Tuning a helical minibinder against a DUF5335 family protein

The target is a DUF5335 family protein from Cyclobacteriaceae, possibly just one domain of it. All structures here are computed, and so is every verdict on whether binding rises, falls or holds.

Target sequence: MGSRGKIENEHWQNKLKAFSSTNKGRMATIVALGMTIIENKAFNSVIYDPILKGNDLVLAVDGFVHMVNEPVEMYITQEFNDMVSILEILDQNGMTTFLKLL

Starting binder: DELEKLIIEYVKASKALLKALDKGDEDDPEYVKEYKKAKKENKKAKKELYKVLKKASPHERIEFKEFIFYVFKKED

Predicted complex (target, then binder):
């Protein structure tokens, strides 16, 4: 059964590291402002705060990165087979970015 | 036009950020410096693009989708 769950903030680095390792190579689409920014590119990684003193999330796919500044909440949607299908990021300005995996 | 210019700048800034990330050593002062510079430029480019996209007409939204897709295809 599919479900949407929040990733608690204290677990972002560890959970996203595992998320990246598990899902590397899946085809990804990134949606921001209700618009497709990147479509059908191989997923590489999601990195929270690569250099420590930022509050930034980096979404990396083959040949491109998209950055979400000041994330405040993150959610993972899992499909019926427990595969993650969506990473959802809400930022401090109330805008949502989606990483959709196929 | 202005939307196309903003898209080009955003893609350039995103690629520069990707290149900086590929160096990958947070203990290296040069990596940290390059990442911070690339992040700042990426954030600036994204902010300018988002200002236009938030107010985009339906035609401009279609134009965005077509042009950014074209820019990505050029990079095979």
């Amino acid at each position: 059964m599919g479900s949407r769950g929040k990733i608690e903030n204290e677990h972002w680095q560890n959970k996203l590291k595992a998320f990246s390792s598990t899902n590397k190579g899946r085809m990804a689409t990134i949606v921001a402002l209700g618009m497709t920014i990147i479509e059908n590119k191989a997923f590489n990684s999601v990195i929270y705060d690569p250099i420590l003193k930022g509050n930034d999330l980096v979404l990396a796919v083959d040949g491109f990165v998209h950055m979400v500044n000041e994330p405040v909440e993150m959610y993972i949607t899992q499909e019926f087979n427990d595969m993650v299908s969506i990473l959802e990021i809400l930022d401090q300005n109330g805008m949502t970015t989606f990483l959709k995996l196929l | 036009d202005e939307l196309e210019k903003l898209i080009i700048e955003y893609v350039k800034a995103s690629k520069a950020l990707l290149k900086a990330l590929d160096k990958g050593d947070e203990d290296d002062p040069e990596y940290v410096k390059e990442y911070k510079k690339a992040k700042k430029e990426n954030k600036k480019a994204k902010k300018e693009l988002y200002k236009v996209l938030k107010k985009a007409s339906p035609h401009e939204r279609i134009e965005f989708k077509e042009f950014i897709f074209y820019v990505f295809k050029k990079e095979d």

The 76-residue binder starts with three helices against the target. Helix 1 lies on the strand containing target Phe64 and Val65. Helix 2 runs from target Ile51 past Met67 to Leu33, and helix 3 covers target Met35, Ile37 and Ile38. Each trial modifies the best design so far and is compared with it. Residues belong to the binder unless labelled as the target's.

Trial 1. Tyr35 to Val and Phe72 to Gly. Tyr35 rests on target Pro50 and Ile51, and Phe72 on target Ile38 and Phe64. The prediction is a probable wash, so the starting design stays. The binder shifts, Val35 meets target Lys53, and Gly72 has no stable contact. New contacts from Tyr31 and Lys39 to target Lys53 may offset the lost packing.

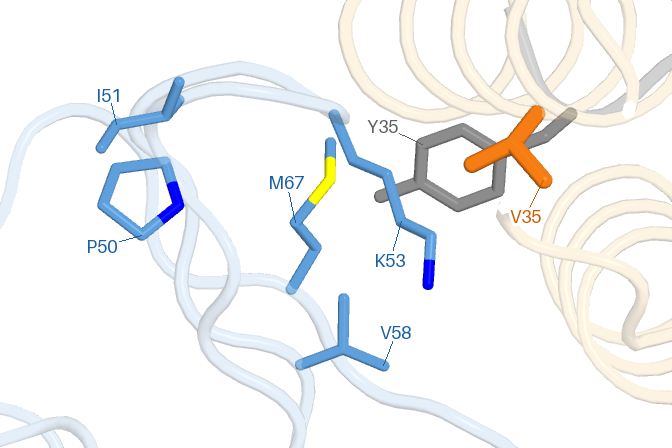
Tyr35 to Val near target Pro50, Ile51 and Lys53, with the old side chain gray, the new one orange and target residues blue. Here and below, any dashes link polar atoms that lie close in one sampled model; only those that persist from model to model count as bonds in the text.

Trial 2. Leu17 to Asn and Phe72 to Val. Leu17 sits against target Val65 and Met67, while Phe72 covers target Ile38 and Phe64. Predicted affinity goes sharply down, and the pair is dropped. No reliable binding arrangement emerges, so there are no contacts to inspect. A short polar Asn may suit those greasy neighbours poorly, though this trial cannot separate the substitutions.

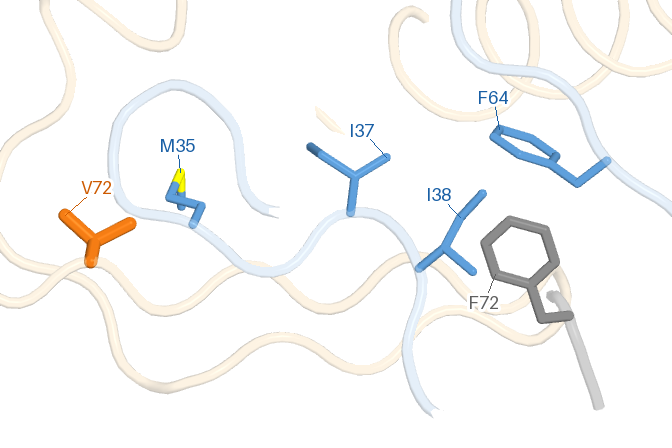
Phe72 to Val, overlaid on the earlier pose, near target Ile37, Ile38 and Phe64.

Trial 3. Leu17 to Gln and Glu75 to Ala. Leu17 contacts target Val65 and Met67, and Glu75 only grazes target Gly63. Modelled binding roughly holds, and neither is kept. In a shifted pose, Gln17 touches target Met67 and hydrogen bonds to target Asp56 and Asn69, while Ala75 has no lasting partner. Gln's reach to polar groups may compensate for Ser14 losing its bond to the target backbone.

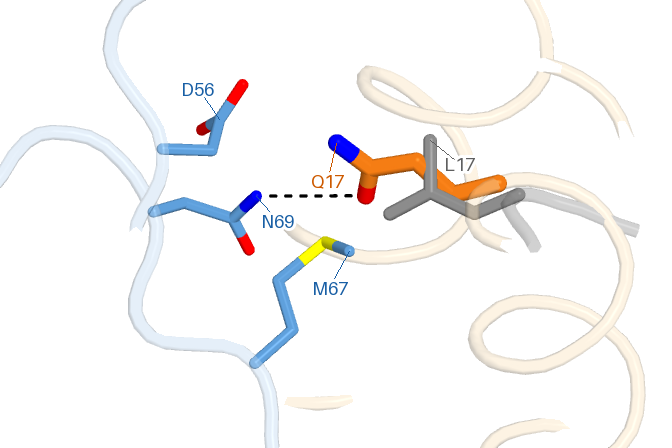
Leu17 to Gln, with the old binder overlaid on the new pose, near target Asp56, Met67 and Asn69.

Trial 4. Lys65 to Ser, Phe72 to Val and Asp76 to Ser. Of these, only Phe72 has steady partners, target Ile38 and Phe64. The computed comparison places the variant above the best design so far, and all three carry forward. Val72 keeps both partners, Ser65 brushes target Met35 and Thr36, and Ser76 stays free. A smaller hydrophobe evidently can serve at 72, but the contacts do not explain the gain.

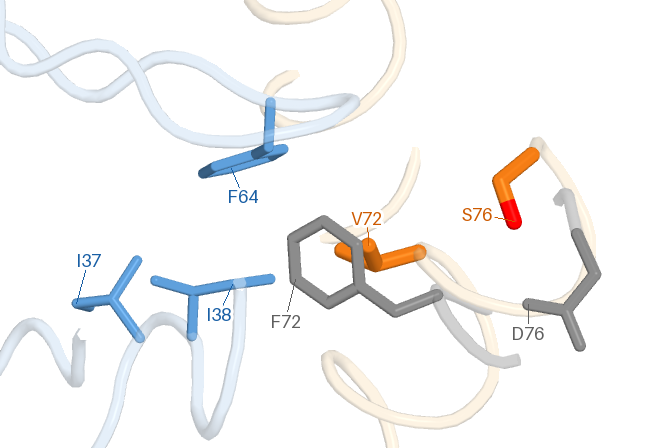
Phe72 to Val and Asp76 to Ser, with target Ile37, Ile38 and Phe64.

Trial 5. Leu17 to Phe and Leu18 to Trp. Leu17 now touches target Val65, and Leu18 lies along target Gly63, Phe64 and Val65. The model calls this a probable improvement, and both are kept. Phe17 spans target Val58, Val65 and Met67. Trp18 retains the old contacts and adds target Asn44, Ala60, Val61 and Asp62. The broad rings likely bury surface that the leucines leave exposed.

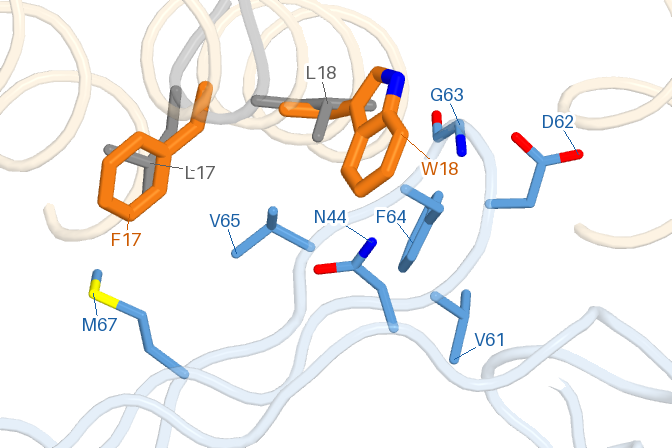
Leu17 to Phe and Leu18 to Trp, with target Asn44, Val61 through Val65, and Met67.

Trial 6. Phe17 to Leu and Arg61 to Lys. Phe17 covers target Val58, Val65 and Met67. Arg61 lies on target Met35 and hydrogen bonds to the backbone of target Leu33. Expected affinity falls steeply, so both are discarded. Leu17 misses target Val58, and Lys61 makes no steady contact. Lys preserves the charge but lacks Arg's flat, multi-donor tip, so either loss could matter.

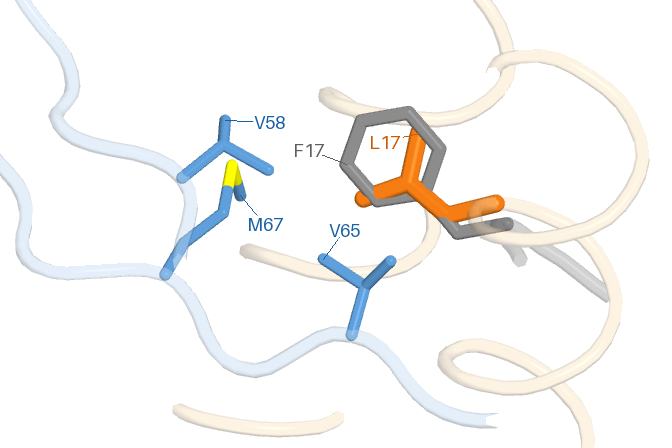
Phe17 to Leu beside target Val58, Val65 and Met67.

Trial 7. Phe17 to Leu and Tyr50 to Phe. Phe17 has the same three partners. Tyr50 nestles against target Leu33, His66 and Met95, and hydrogen bonds to that histidine. Binding is predicted to worsen greatly, and the pair is rejected. Leu17 reaches only target Val65. Phe50 loses the hydrogen bond but keeps its packing and adds target Ala32. Two large drops sharing Leu17 suggest that the ring at 17 matters, without isolating it.

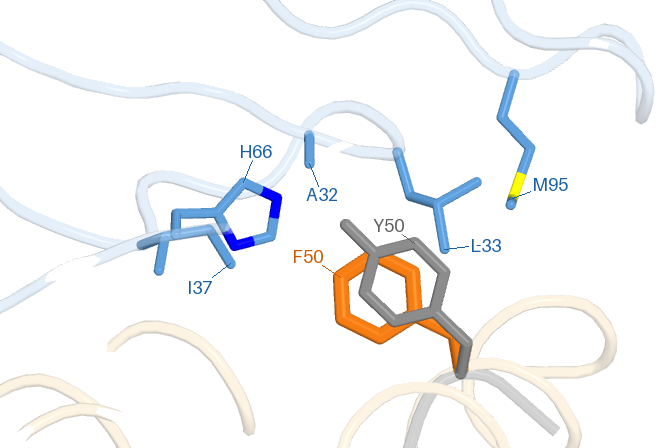
Tyr50 to Phe among target Ala32, Leu33, His66 and Met95.

Trial 8. Tyr50 to Phe and Leu53 to Ala. Tyr50 is still bonded to target His66, and Leu53 bridges target Leu33 and Met35. The prediction puts this far below the best design so far, which stays. Phe50 spreads onto target Ala32, Met35 and Ile37, but Ala53 retains only target Met35. Arg61 also loses its backbone bond. Shortening residue 53 plausibly loosens this whole hydrophobic corner.

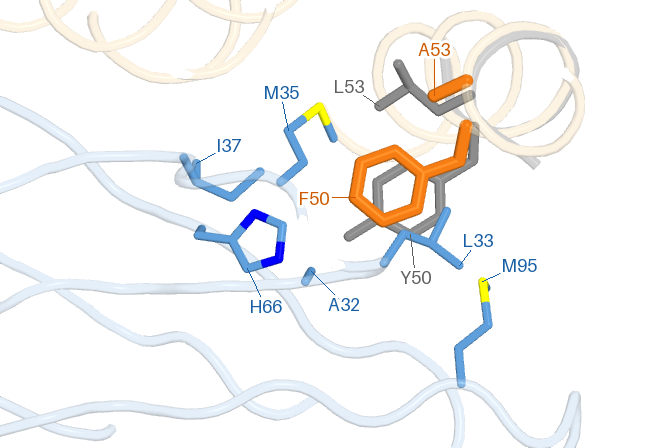
Tyr50 to Phe and Leu53 to Ala, with target Leu33, Met35, Ile37 and His66.

Trial 9. Ser14 to Ala and Lys46 to His. Ser14 touches target Phe64, and both its hydroxyl and backbone bond to the backbone of target Val65. Lys46 hydrogen bonds to target Asn69 and the backbone of target Met67. The computed verdict is a probable large impairment, and neither survives. Ala14 lacks the hydroxyl bond, and His46 only skims target His66 and Met67. Both changes remove donors from this strand, which may leave its polar groups unsatisfied.

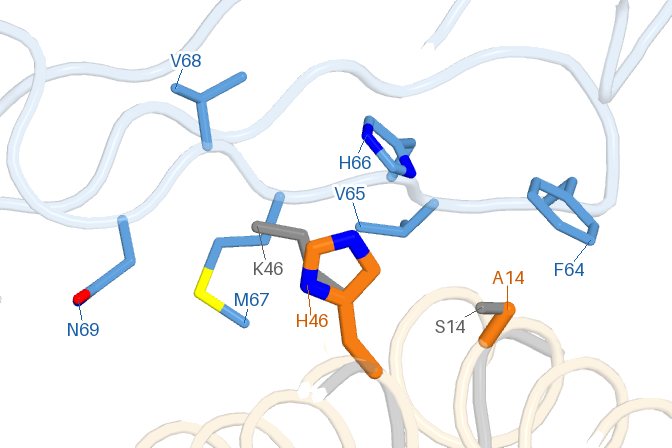
Ser14 to Ala and Lys46 to His along target Phe64 through Asn69.

Trial 10. Leu21 to Phe and Arg61 to Lys. Leu21 contacts target Ile47 and Val65, while Arg61 holds target Leu33 and Met35. Predicted affinity is far down, so the pair is set aside. Phe21 trades target Val65 for Ala60, Lys61 again disengages, and Glu26 loses a salt bridge to target Lys53. The recurring loss at 61 is suspicious, though the bulkier Phe21 may also disturb the fit.

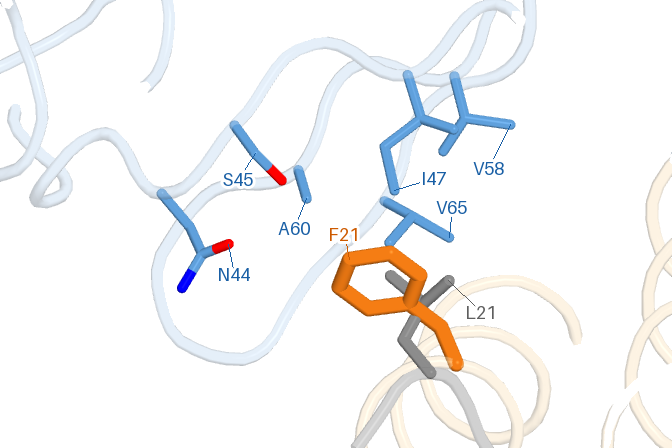
Leu21 to Phe near target Ile47, Val58, Ala60 and Val65.

Trial 11. Lys15 to Ile and Leu49 to Phe. Lys15 just brushes target Gly63, and Leu49 has no consistent target contact. Modelled binding improves, and both join the best design so far. Ile15 lightly touches target Gly63 and Phe64, while Phe49 reaches target Met35. Ser65 also gains a bond to the backbone of target Thr36. Methionine packs well against aromatic rings, so Phe49 is a plausible contributor.

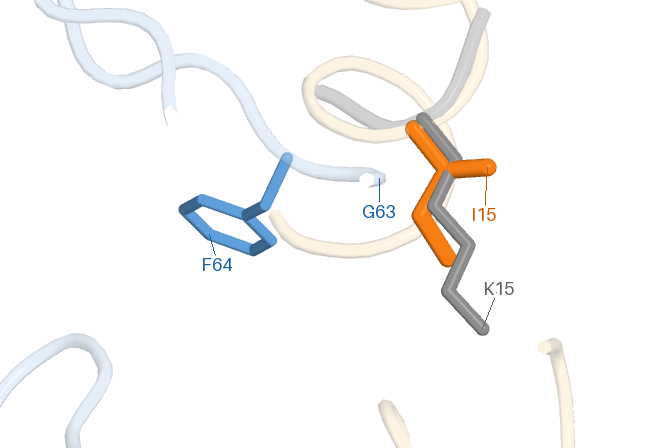
Lys15 to Ile next to target Gly63 and Phe64.

Trial 12. Tyr10 to Phe and Lys46 to Gly. Tyr10 lies on target Ile37 and Phe64 and hydrogen bonds to target His66. Lys46 leans on that histidine and bonds to target Met67 and Asn69. The calculation places this below the best design so far, and it is not kept. Phe10 retains only target Ile37, and Gly46 loses its contacts. The missing hydrogen bonds probably hurt, and Gly can also destabilize a helix.

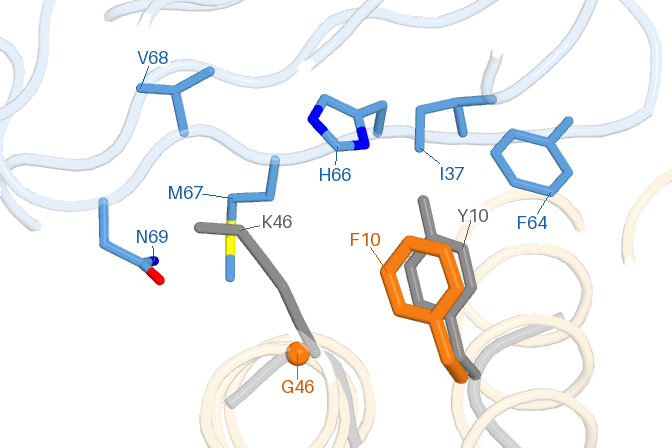
Tyr10 to Phe and Lys46 to Gly, with target Ile37, Phe64, His66, Met67 and Asn69.

Trial 13. Val11 to Ala and Leu53 to His. Val11 makes glancing contact with target Phe64, and Leu53 sits on target Leu33 and Met35. A large impairment is predicted, and both are dropped. The new residues keep the same neighbours, so their contacts alone do not explain it. A polar imidazole may be a poor match for the hydrophobic surface that Leu covers.

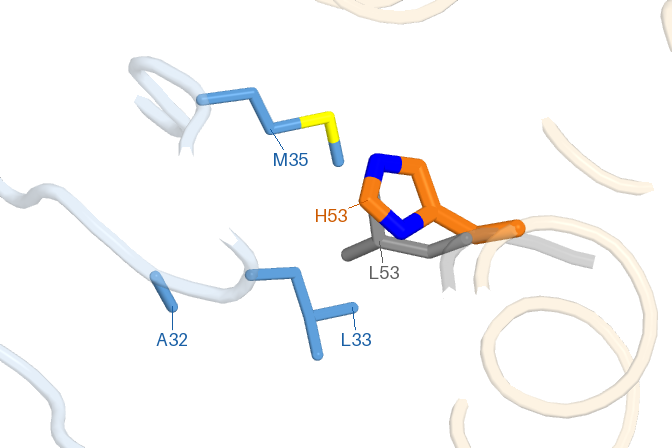
Leu53 to His against target Ala32, Leu33 and Met35.

Trial 14. Tyr35 to Asp and Lys46 to Ala. Tyr35 now rests on target Lys53, and Lys46 engages target His66, Met67 and Asn69. Computed affinity drops a long way, and the variant is discarded. Neither replacement holds a contact, even with a target lysine available to Asp35. Ala favors helices, so the repeated trouble with changes at 46 more likely reflects losing Lys's reach and amine, though none is tested alone.

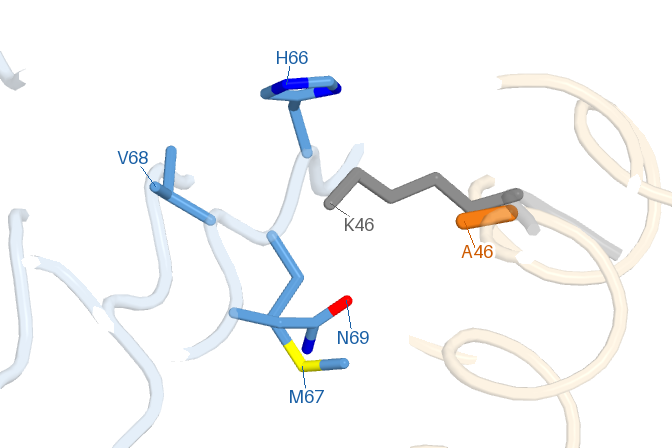
Lys46 to Ala beside target His66, Met67 and Asn69.

Trial 15. Asn42 to Arg and Leu53 to Tyr. Asn42 touches target Met67, and Leu53 touches target Leu33 and Met35. Predicted binding worsens markedly, and neither is retained. The model finds no convincing placement for the binder. Both replacements are bulkier and could crowd the interface. Together with the Ala and His variants, this suggests that position 53 prefers a medium-sized hydrophobe.

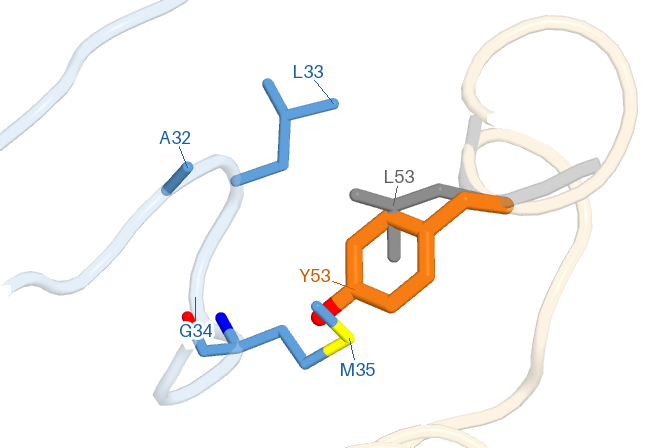
Leu53 to Tyr, overlaid on the earlier pose, near target Leu33, Gly34 and Met35.

Trial 16. Tyr50 to Phe and Phe64 to Met. Tyr50 contacts target Leu33 and Met95 and hydrogen bonds to target His66, while the binder's Phe64 rests on target Met35. The prediction places this above the best design so far, and both are kept. Phe50 packs against target Ala32, His66 and Met95, and Met64 stays on target Met35. Ile68 gains target Ile37, and Phe69 gains target Thr36 and Glu39. Flexible Met may let helix 3 settle closer. The hydroxyl at 50 looks dispensable here, which casts more suspicion on Leu17 and Ala53 in trials 7 and 8.

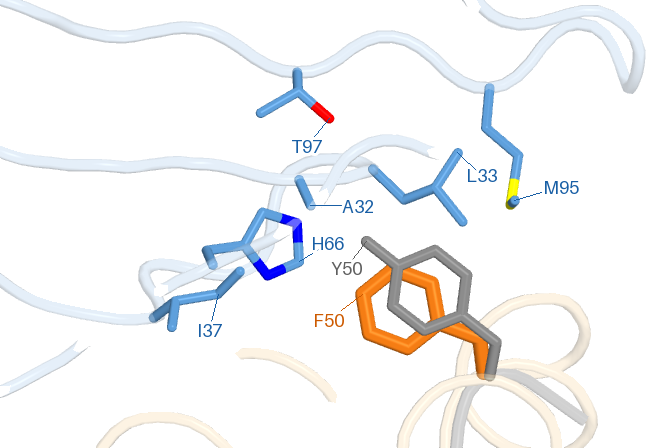
Tyr50 to Phe with target Ala32, Leu33, His66 and Met95.

The overall best design combines the substitutions from trials 4, 5, 11 and 16. It is predicted to bind far better than the start, with a confidently modelled interface.

Final binder: DELEKLIIEYVKASIAFWKALDKGDEDDPEYVKEYKKAKKENKKAKKEFFKVLKKASPHERIEMSEFIFYVVKKES

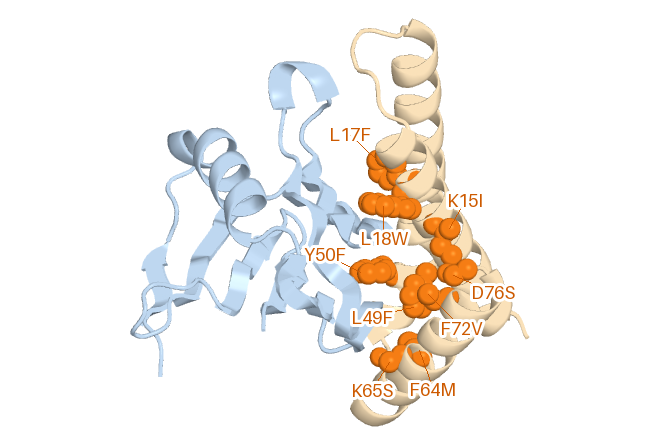
The final complex, with the target pale blue, the binder pale orange and side chains that differ from the start as orange spheres.

So what does this target want? Every trial changes several residues, so individual preferences remain inferences. The predictions favor large aromatics at binder positions 17 and 18, covering the target from Val58 to Val65. Around target Leu33, Met35 and Met95, they favor fitted hydrophobes: Phe49, Phe50, Leu53 and Met64. Val suffices at 72, against target Ile38 and Phe64.

They also favor keeping hydrogen bond donors: Tyr10 for target His66, Ser14 for the backbone of target Val65, Lys46 for target Asn69 and the backbone of target Met67, and Arg61 for the backbone of target Leu33. The changes to avoid, on these predictions, are shortening Lys46, swapping Arg61 for Lys, shrinking Phe17, and making Leu53 much smaller, bulkier or more polar.